# A nanobody against a limonene-1,2-epoxide hydrolase domain protein

The target was a limonene-1,2-epoxide hydrolase domain-containing protein from Alphaproteobacteria.

Target sequence: MSVEAEAKIREFLSVFHTGSLDTKQLSSYFSESATYLHRARHAEPLRGRSAIIEELEQQFTRYSDCACQIHAIASTDRQVFTERTDEVVMRRDGKRVSVLLCGIFDLDMEYRITNWREYWDMDDVLKQTSDVGA

Starting nanobody: QVQLQESGGGLVQAGGSLRLSCAVSGSTDNIYTMGWYRQAPGKQREFVASIKDDGSIKYRDSVKGRFTISRDNAKNTVYLQMNSLKPEDTAVYYCNAVVVEGYGPLDYDYYWGQGTQVTVSS

A model of the two together, with the target as the first chain:
Amino acid sequence: MSVEAEAKIREFLSVFHTGSLDTKQLSSYFSESATYLHRARHAEPLRGRSAIIEELEQQFTRYSDCACQIHAIASTDRQVFTERTDEVVMRRDGKRVSVLLCGIFDLDMEYRITNWREYWDMDDVLKQTSDVGA
Amino acid sequence: QVQLQESGGGLVQAGGSLRLSCAVSGSTDNIYTMGWYRQAPGKQREFVASIKDDGSIKYRDSVKGRFTISRDNAKNTVYLQMNSLKPEDTAVYYCNAVVVEGYGPLDYDYYWGQGTQVTVSS
């Protein structure tokens, strides 16, 4: 268990709660060669701090009002595990979407993210955003 | 990006059968799900059946055992075989595709066909 590692990840996740994405602040949380896997089994991991920041910027052109609710957090010396609900508002239609997910963060000795993996259920997301019943 | 064209609807007596087809054209490389929905007059559009890119299939309970969804990946065409049809199956049937448009979990769009009328007489 690492209280400092857990505190770092709580801080990182809170950056997304603002009305605009502070990419300079976000960049400070990643190692230069960090990787990000956001869609397991269906995409190559993004590689490099710059690529991750660009992806996050693009995601925030599509949704806003991000709120990360941590239900459980645990750590080893160099990993942090989070069970979360991440809520966003889709810009295209104003719908609120709630993503239940597990996020795993590998950290270096300076508590920078070296590997970020997220696991979630695509069918659960699709049920919330379907136009059926409209 | 993608276009959906349904065919195979019509008028049929109760107990009869119809086969619906949905041809998909355009940018088809990233289709996650193909499926069928239906809408009767004055009612909300409802799910009927779906097939995912990994081959897994779902059915609405009321059609399970009577309807069969299938896909020909080489032709990008999905079929709905409807057997033992009942008057309550009367609806406009819509083909649907869920297409992944980007890297993020919310980067997908829904595409719909124009619909095909299925009428089951008693």

The target's site included a hydrophobic pocket (Tyr63, Val88, Met90, Val97, Val99, Trp120), a helix running from Met122 to Thr129, and a rim bearing Tyr36, His38, Leu46, Glu55 and Arg62. The nanobody engaged it mainly through CDR3. Numbering is sequential along each chain and follows no antibody scheme.

All structures and binding outcomes here were computed, and none was measured. Each mutant was made from, and compared with, the best design so far, called the parent sequence. Mutations were always in the binder.

## The helix face and the hydrophobic pocket

Tyr108Trp ranked about level with the parent sequence and was not kept. The indole still lay against target Met122 and Val125 and reached Trp120, but gave up Leu126 and the hydrogen bond to Thr129. The gain and the losses may have cancelled.

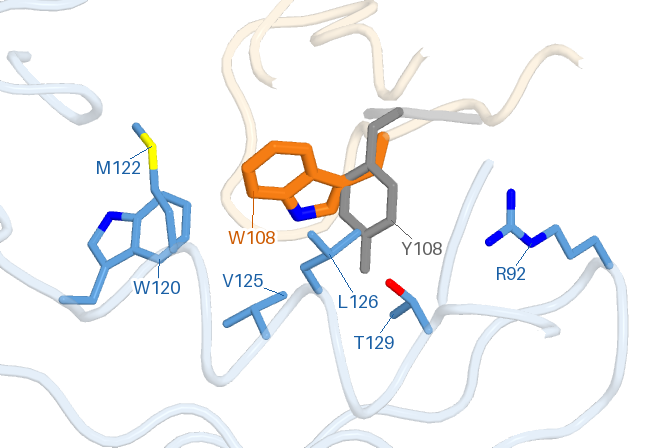
Tyr108Trp, with the old side chain in gray, the new one in orange and target residues, including Trp120, Met122 and Thr129, in blue. Throughout, dashed lines are the polar contacts of just the one model drawn; some don't hold up in repeat predictions, and the text doesn't count them.

Leu106Phe was predicted to strengthen binding greatly and entered the parent sequence. Leucine had touched target Tyr63 and Met90. Phenylalanine kept Tyr63 and exchanged Met90 for Asp86, Val88, Val97, Ser98, Val99 and Val125, suggesting that the larger, flat ring filled nonpolar space that leucine had left empty. Elsewhere, binder Asp53 gained a salt bridge to target Arg41.

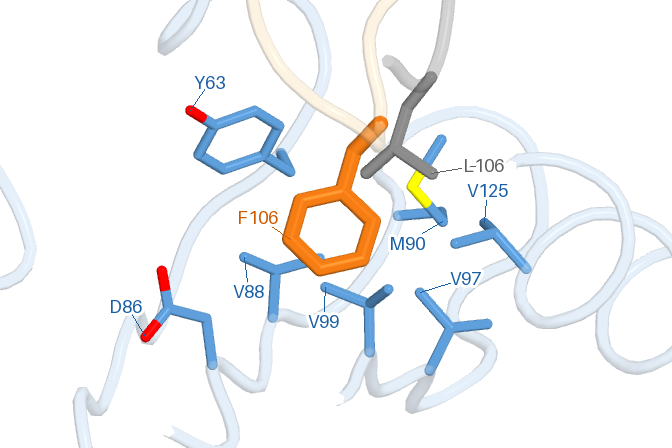
Leu106Phe among target Tyr63, Val88, Met90, Val97 and Val99.

The mutant combining Pro105Ala, Phe106Trp and Tyr110Asp ranked far lower. Alanine preserved proline's contacts with target Val99 and Trp120. Tryptophan picked up target Met90 but lost Asp86, Val97, Ser98 and Val125, while aspartate lost tyrosine's hydrogen bond to target Thr129. The indole may have been too bulky to seat well, although its effect was not isolated.

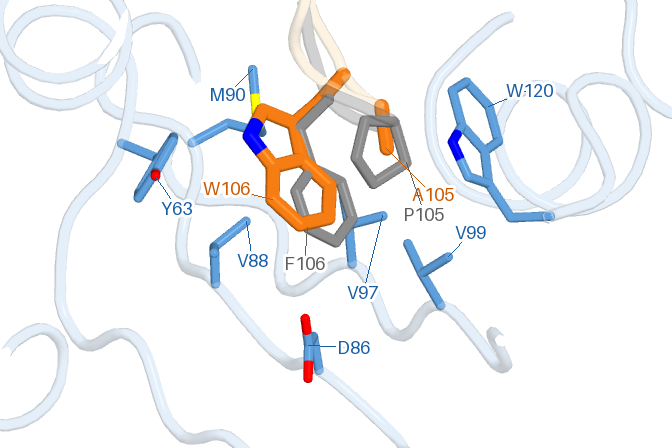
Phe106Trp and Pro105Ala with target Tyr63, Val88, Val99 and Trp120.

Together, Tyr103Phe, Pro105Val and Phe106Ser were predicted to weaken binding sharply. Removing the hydroxyl at binder position 103 cost a hydrogen bond to the target's Glu44 backbone. Valine added contacts with target Met90 and Val125, but the small, polar serine reached only Met90. Emptying the pocket was a likely contributor.

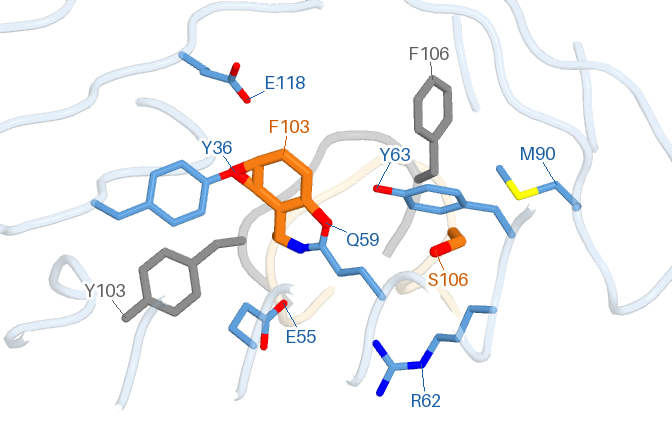
Tyr103Phe and Phe106Ser with target Tyr36, Glu55, Tyr63 and Met90.

## The rim and the flanks of CDR3

Tyr103Arg ranked lower. Arginine stayed against target Leu46 and Glu55 and hydrogen-bonded to His38, but lost the contact with Tyr36 and the bond to the Glu44 backbone. A flexible, charged chain seemed to suit this partly nonpolar patch less than a ring did.

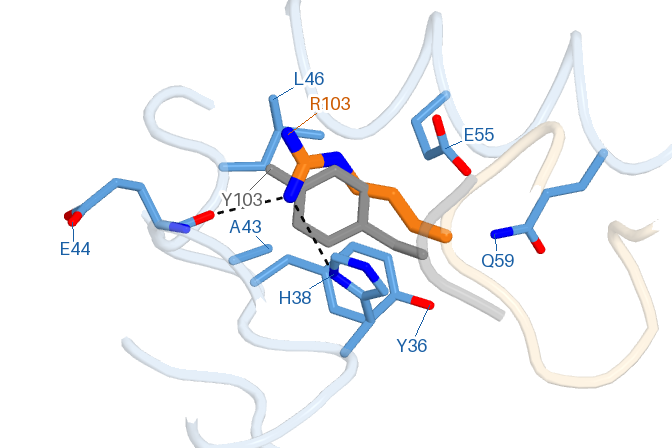
Tyr103Arg beside target Tyr36, His38, Glu44, Leu46 and Glu55.

A mutant carrying Met34Thr, Asp107Ser and Tyr108Phe ranked higher and became the parent sequence. Binder position 34 had no lasting target contact in either form. Serine gave up aspartate's salt bridge to target Arg62 and hydrogen bond to Gln59, but also removed a negative charge near Glu55, and binder Asp109 took over the pairing with Arg62. Phenylalanine lost tyrosine's side-chain hydrogen bonds to target Arg92 and Thr129 while still covering Met122, Val125 and Leu126. Relief of charge repulsion was a plausible cause, but the mutations were not tested separately.

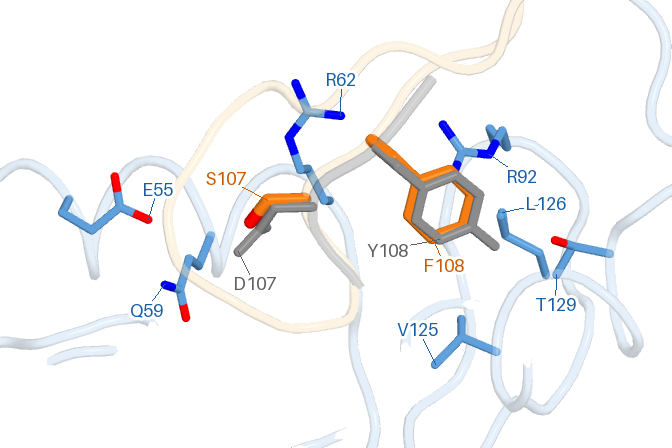
Tyr108Phe and Asp107Ser with target Glu55, Arg62, Arg92 and Leu126.

Val100Ile, Tyr103Pro and Tyr110Arg were jointly predicted to weaken binding. Isoleucine rested on target Met122, which valine had only grazed. Proline lost tyrosine's contacts with target Tyr36, Glu44 and Pro45. Arginine kept a hydrogen bond to target Thr129 and added one to the Leu126 backbone, but no longer lay against Thr129 and Val132. Binder Phe106 also lost target Val125, so the cost may have been spread along the loop.

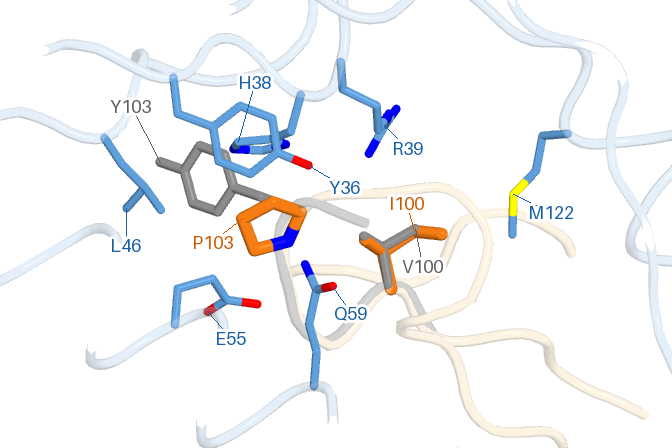
Tyr103Pro and Val100Ile with target Tyr36, His38, Leu46 and Met122.

Glu101Arg, Tyr103Pro and Tyr110Arg were jointly predicted to strengthen binding, and all were carried forward. Glutamate had leaned on target Arg62, whereas binder Arg101 only brushed target Glu55. Proline again lacked the bond to target Glu44, but here sat against Tyr36, Leu37, Leu46 and Glu55, and the backbone of binder Gly104 gained a hydrogen bond to Glu55. Binder Arg110 bonded to the backbones of target Leu126 and Thr129, despite the nearby positive charge of Arg92. The contrast with the preceding mutant pointed to binder position 100 or 101.

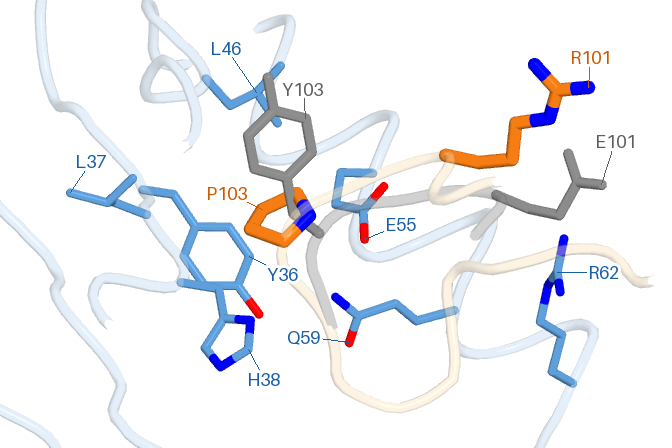
Tyr103Pro and Glu101Arg with target Tyr36, Leu37, Glu55 and Arg62.

Val100Ile alone left the ranking essentially unchanged and was not adopted. Isoleucine kept valine's contact with target Arg41 and added Met122. This mutant differed from the earlier, lower-ranking Val100Ile combination only by Glu101Arg, which singled out binder Arg101 as helpful in this background. Its faint contact did not explain the benefit, though a better charge match near target Glu55 was possible.

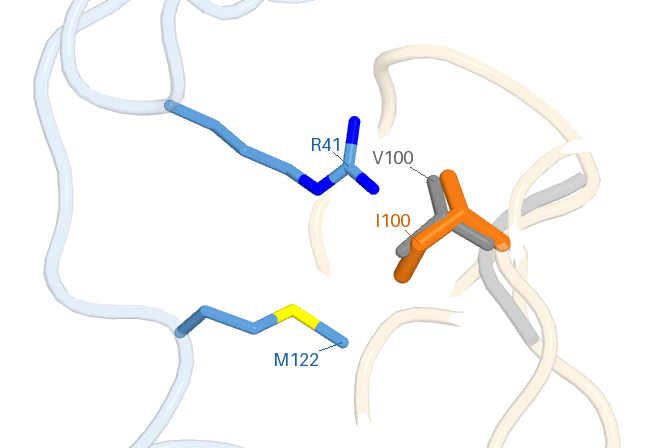
Val100Ile beside target Arg41 and Met122.

## The helix end and the CDR3 turn

With Gly102Asp, Ser107Ala and Arg110Ser, the design ranked far lower. The nanobody shifted on the target. Aspartate formed a salt bridge with target Arg62, but alanine could not keep serine's hydrogen bond to Glu55, and binder Ser110 let go of target Leu126 and Thr129. These lost polar anchors may have outweighed the new ion pair.

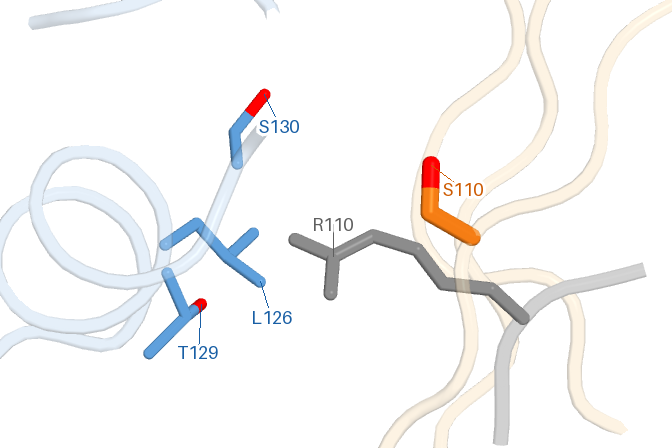
Arg110Ser near target Leu126, Thr129 and Ser130.

Much weaker binding was predicted for Val98Leu with Asp109Asn and Arg110Leu. In the parent sequence, valine touched target Leu126, aspartate paired with Arg62, and arginine bonded to the helix end. The mutant could not be placed reliably, so its contacts were unknown. Chemically, asparagine lacked the charge for that salt bridge, and leucine offered no side-chain hydrogen-bond donor.

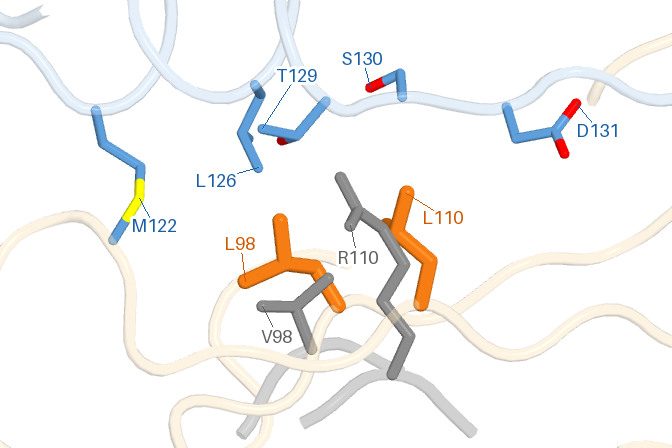
Arg110Leu and Val98Leu with target Met122, Leu126 and Thr129.

Pro103Ala ranked far lower on its own. Alanine kept target Tyr36 and Glu55, touched His38 and made backbone hydrogen bonds to Glu55 and Gln59, but lost Leu37 and Leu46. Binder Gly104 and Ser107 both lost their bonds to target Glu55. Proline therefore seemed to supply both nonpolar surface and a backbone shape that positioned its neighbours.

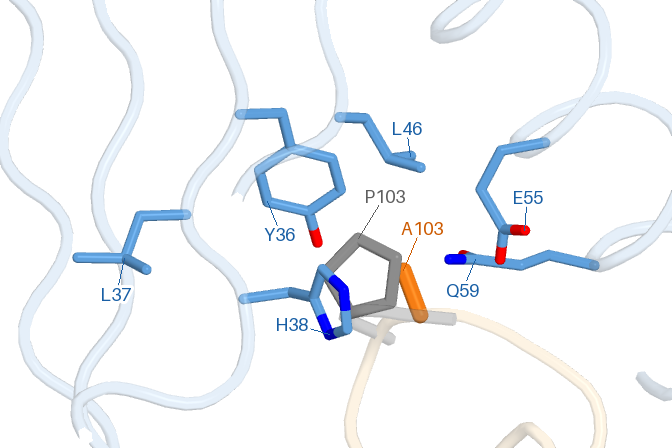
Pro103Ala among target Tyr36, Leu37, His38, Leu46 and Glu55.

The combination of Asn30Lys, Pro105Leu and Arg110Lys was predicted to weaken binding greatly. Binder position 30 had no persistent contact before or after, and leucine met target Val99 and Trp120 as proline had. Binder Lys110 kept a hydrogen bond to target Thr129 but not those to the helix backbone, perhaps because these needed arginine's broad guanidinium group. Binder Tyr37 and Arg45 also came away from target Val132.

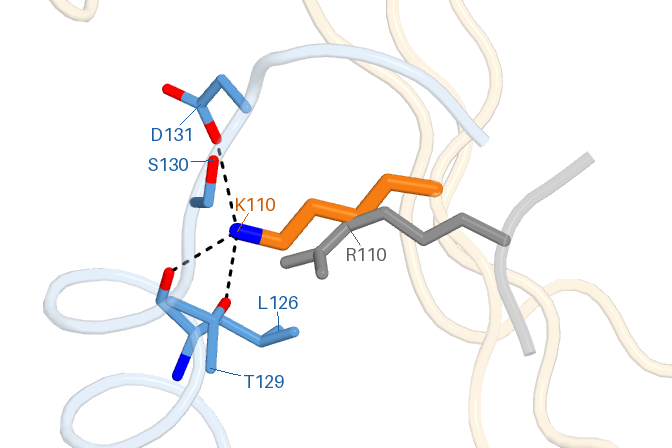
Arg110Lys near target Leu126, Thr129, Ser130 and Asp131.

Gly102Lys, Pro105Trp and Arg110Ser gave a mutant that ranked much lower. Lysine brought a positive charge close to target Arg62, and serine again abandoned the helix end. Tryptophan extended beyond target Val99 and Trp120 to His38, Tyr63 and Leu101, but the nanobody moved, and its Gly104 and Ser107 lost their bonds to target Glu55. The extra packing apparently did not compensate.

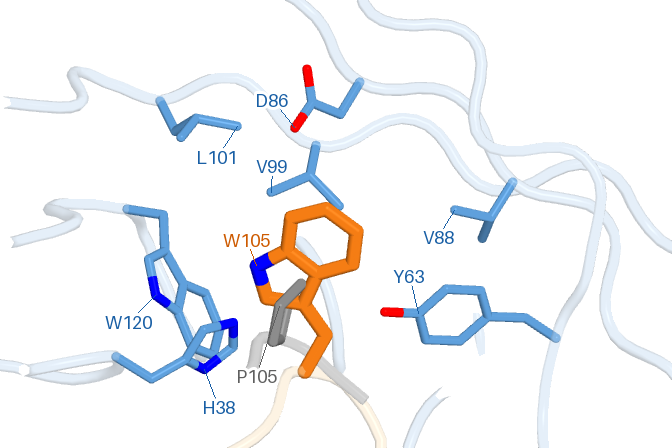
Pro105Trp among target His38, Tyr63, Val99, Leu101 and Trp120.

## CDR1 and the CDR3 tip

Tyr32Asn with Pro103Arg and Phe106Ile ranked far below the parent sequence. Binder Tyr32 had covered target Met122 and Leu126 and hydrogen-bonded to Asp123, while proline sat on the rim and phenylalanine filled the pocket. No trustworthy arrangement of the complex emerged, so the loss of these rings remained only a possible explanation.

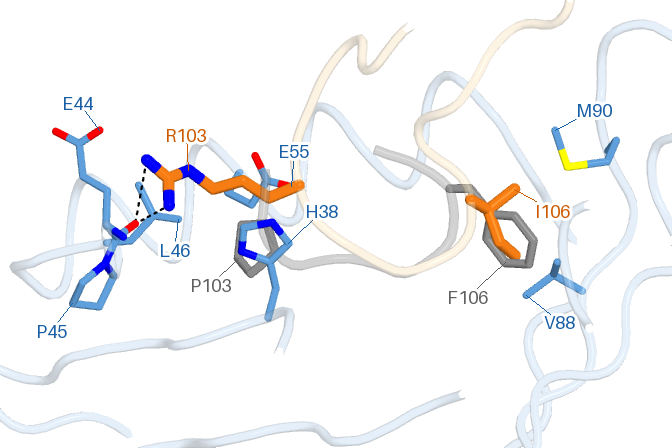
Phe106Ile and Pro103Arg with target His38, Leu46, Glu55, Val88 and Met90.

For Tyr32Asn, Gly104Arg and Pro105Lys, the prediction was far weaker binding. The glycine backbone had bonded to target Glu55, and proline had rested on Val99 and Trp120. Long, charged side chains may have been hard to fit at this turn, but the mutant's placement was too uncertain to show its contacts.

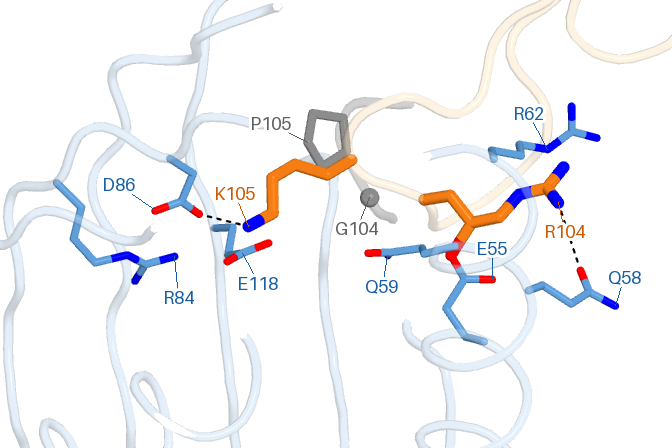
Pro105Lys and Gly104Arg with target Glu55, Arg62, Asp86 and Glu118.

## The whole interface

The best design carried Met34Thr, Glu101Arg, Tyr103Pro, Leu106Phe, Asp107Ser, Tyr108Phe and Tyr110Arg. It ranked far higher than the starting nanobody, and its interface was predicted with confidence.

Final sequence: QVQLQESGGGLVQAGGSLRLSCAVSGSTDNIYTTGWYRQAPGKQREFVASIKDDGSIKYRDSVKGRFTISRDNAKNTVYLQMNSLKPEDTAVYYCNAVVVRGPGPFSFDRYWGQGTQVTVSS

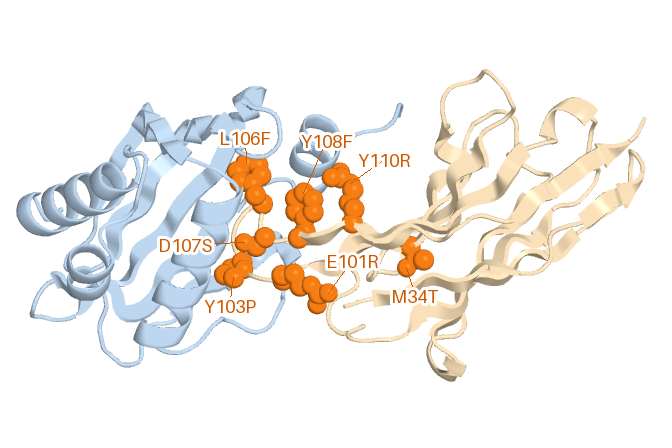
The final complex, with the target in pale blue, the binder in pale orange and side chains that differ from the start as orange spheres.

The predictions most clearly favored phenylalanine at binder position 106, filling the target's hydrophobic pocket. Leucine ranked far lower there, as did combinations containing tryptophan, isoleucine or serine. Leading into the pocket, they favored a compact Pro103, Gly104, Pro105 turn, with proline at 103 paying off only alongside Arg101. At the charged rim, the preferred binder offered neutral Ser107 to target Glu55 and acidic Asp109 to target Arg62.

Along the target helix, the favored design placed aromatic Tyr32 and Phe108 on the nonpolar face and Arg110 against the backbone at the helix end. Binder Lys52 and Asp53 paired with target Asp123 and Arg41, and binder Tyr37, Arg45 and Trp112 surrounded target Val132, though these supporting positions were never mutated.

Extra bulk at binder positions 100 and 108 brought no predicted gain. The predictions disfavored alanine or arginine at 103 and, on the evidence of combined mutants only, replacing Pro105 or Arg110 or putting charged side chains in place of Gly102 or Gly104.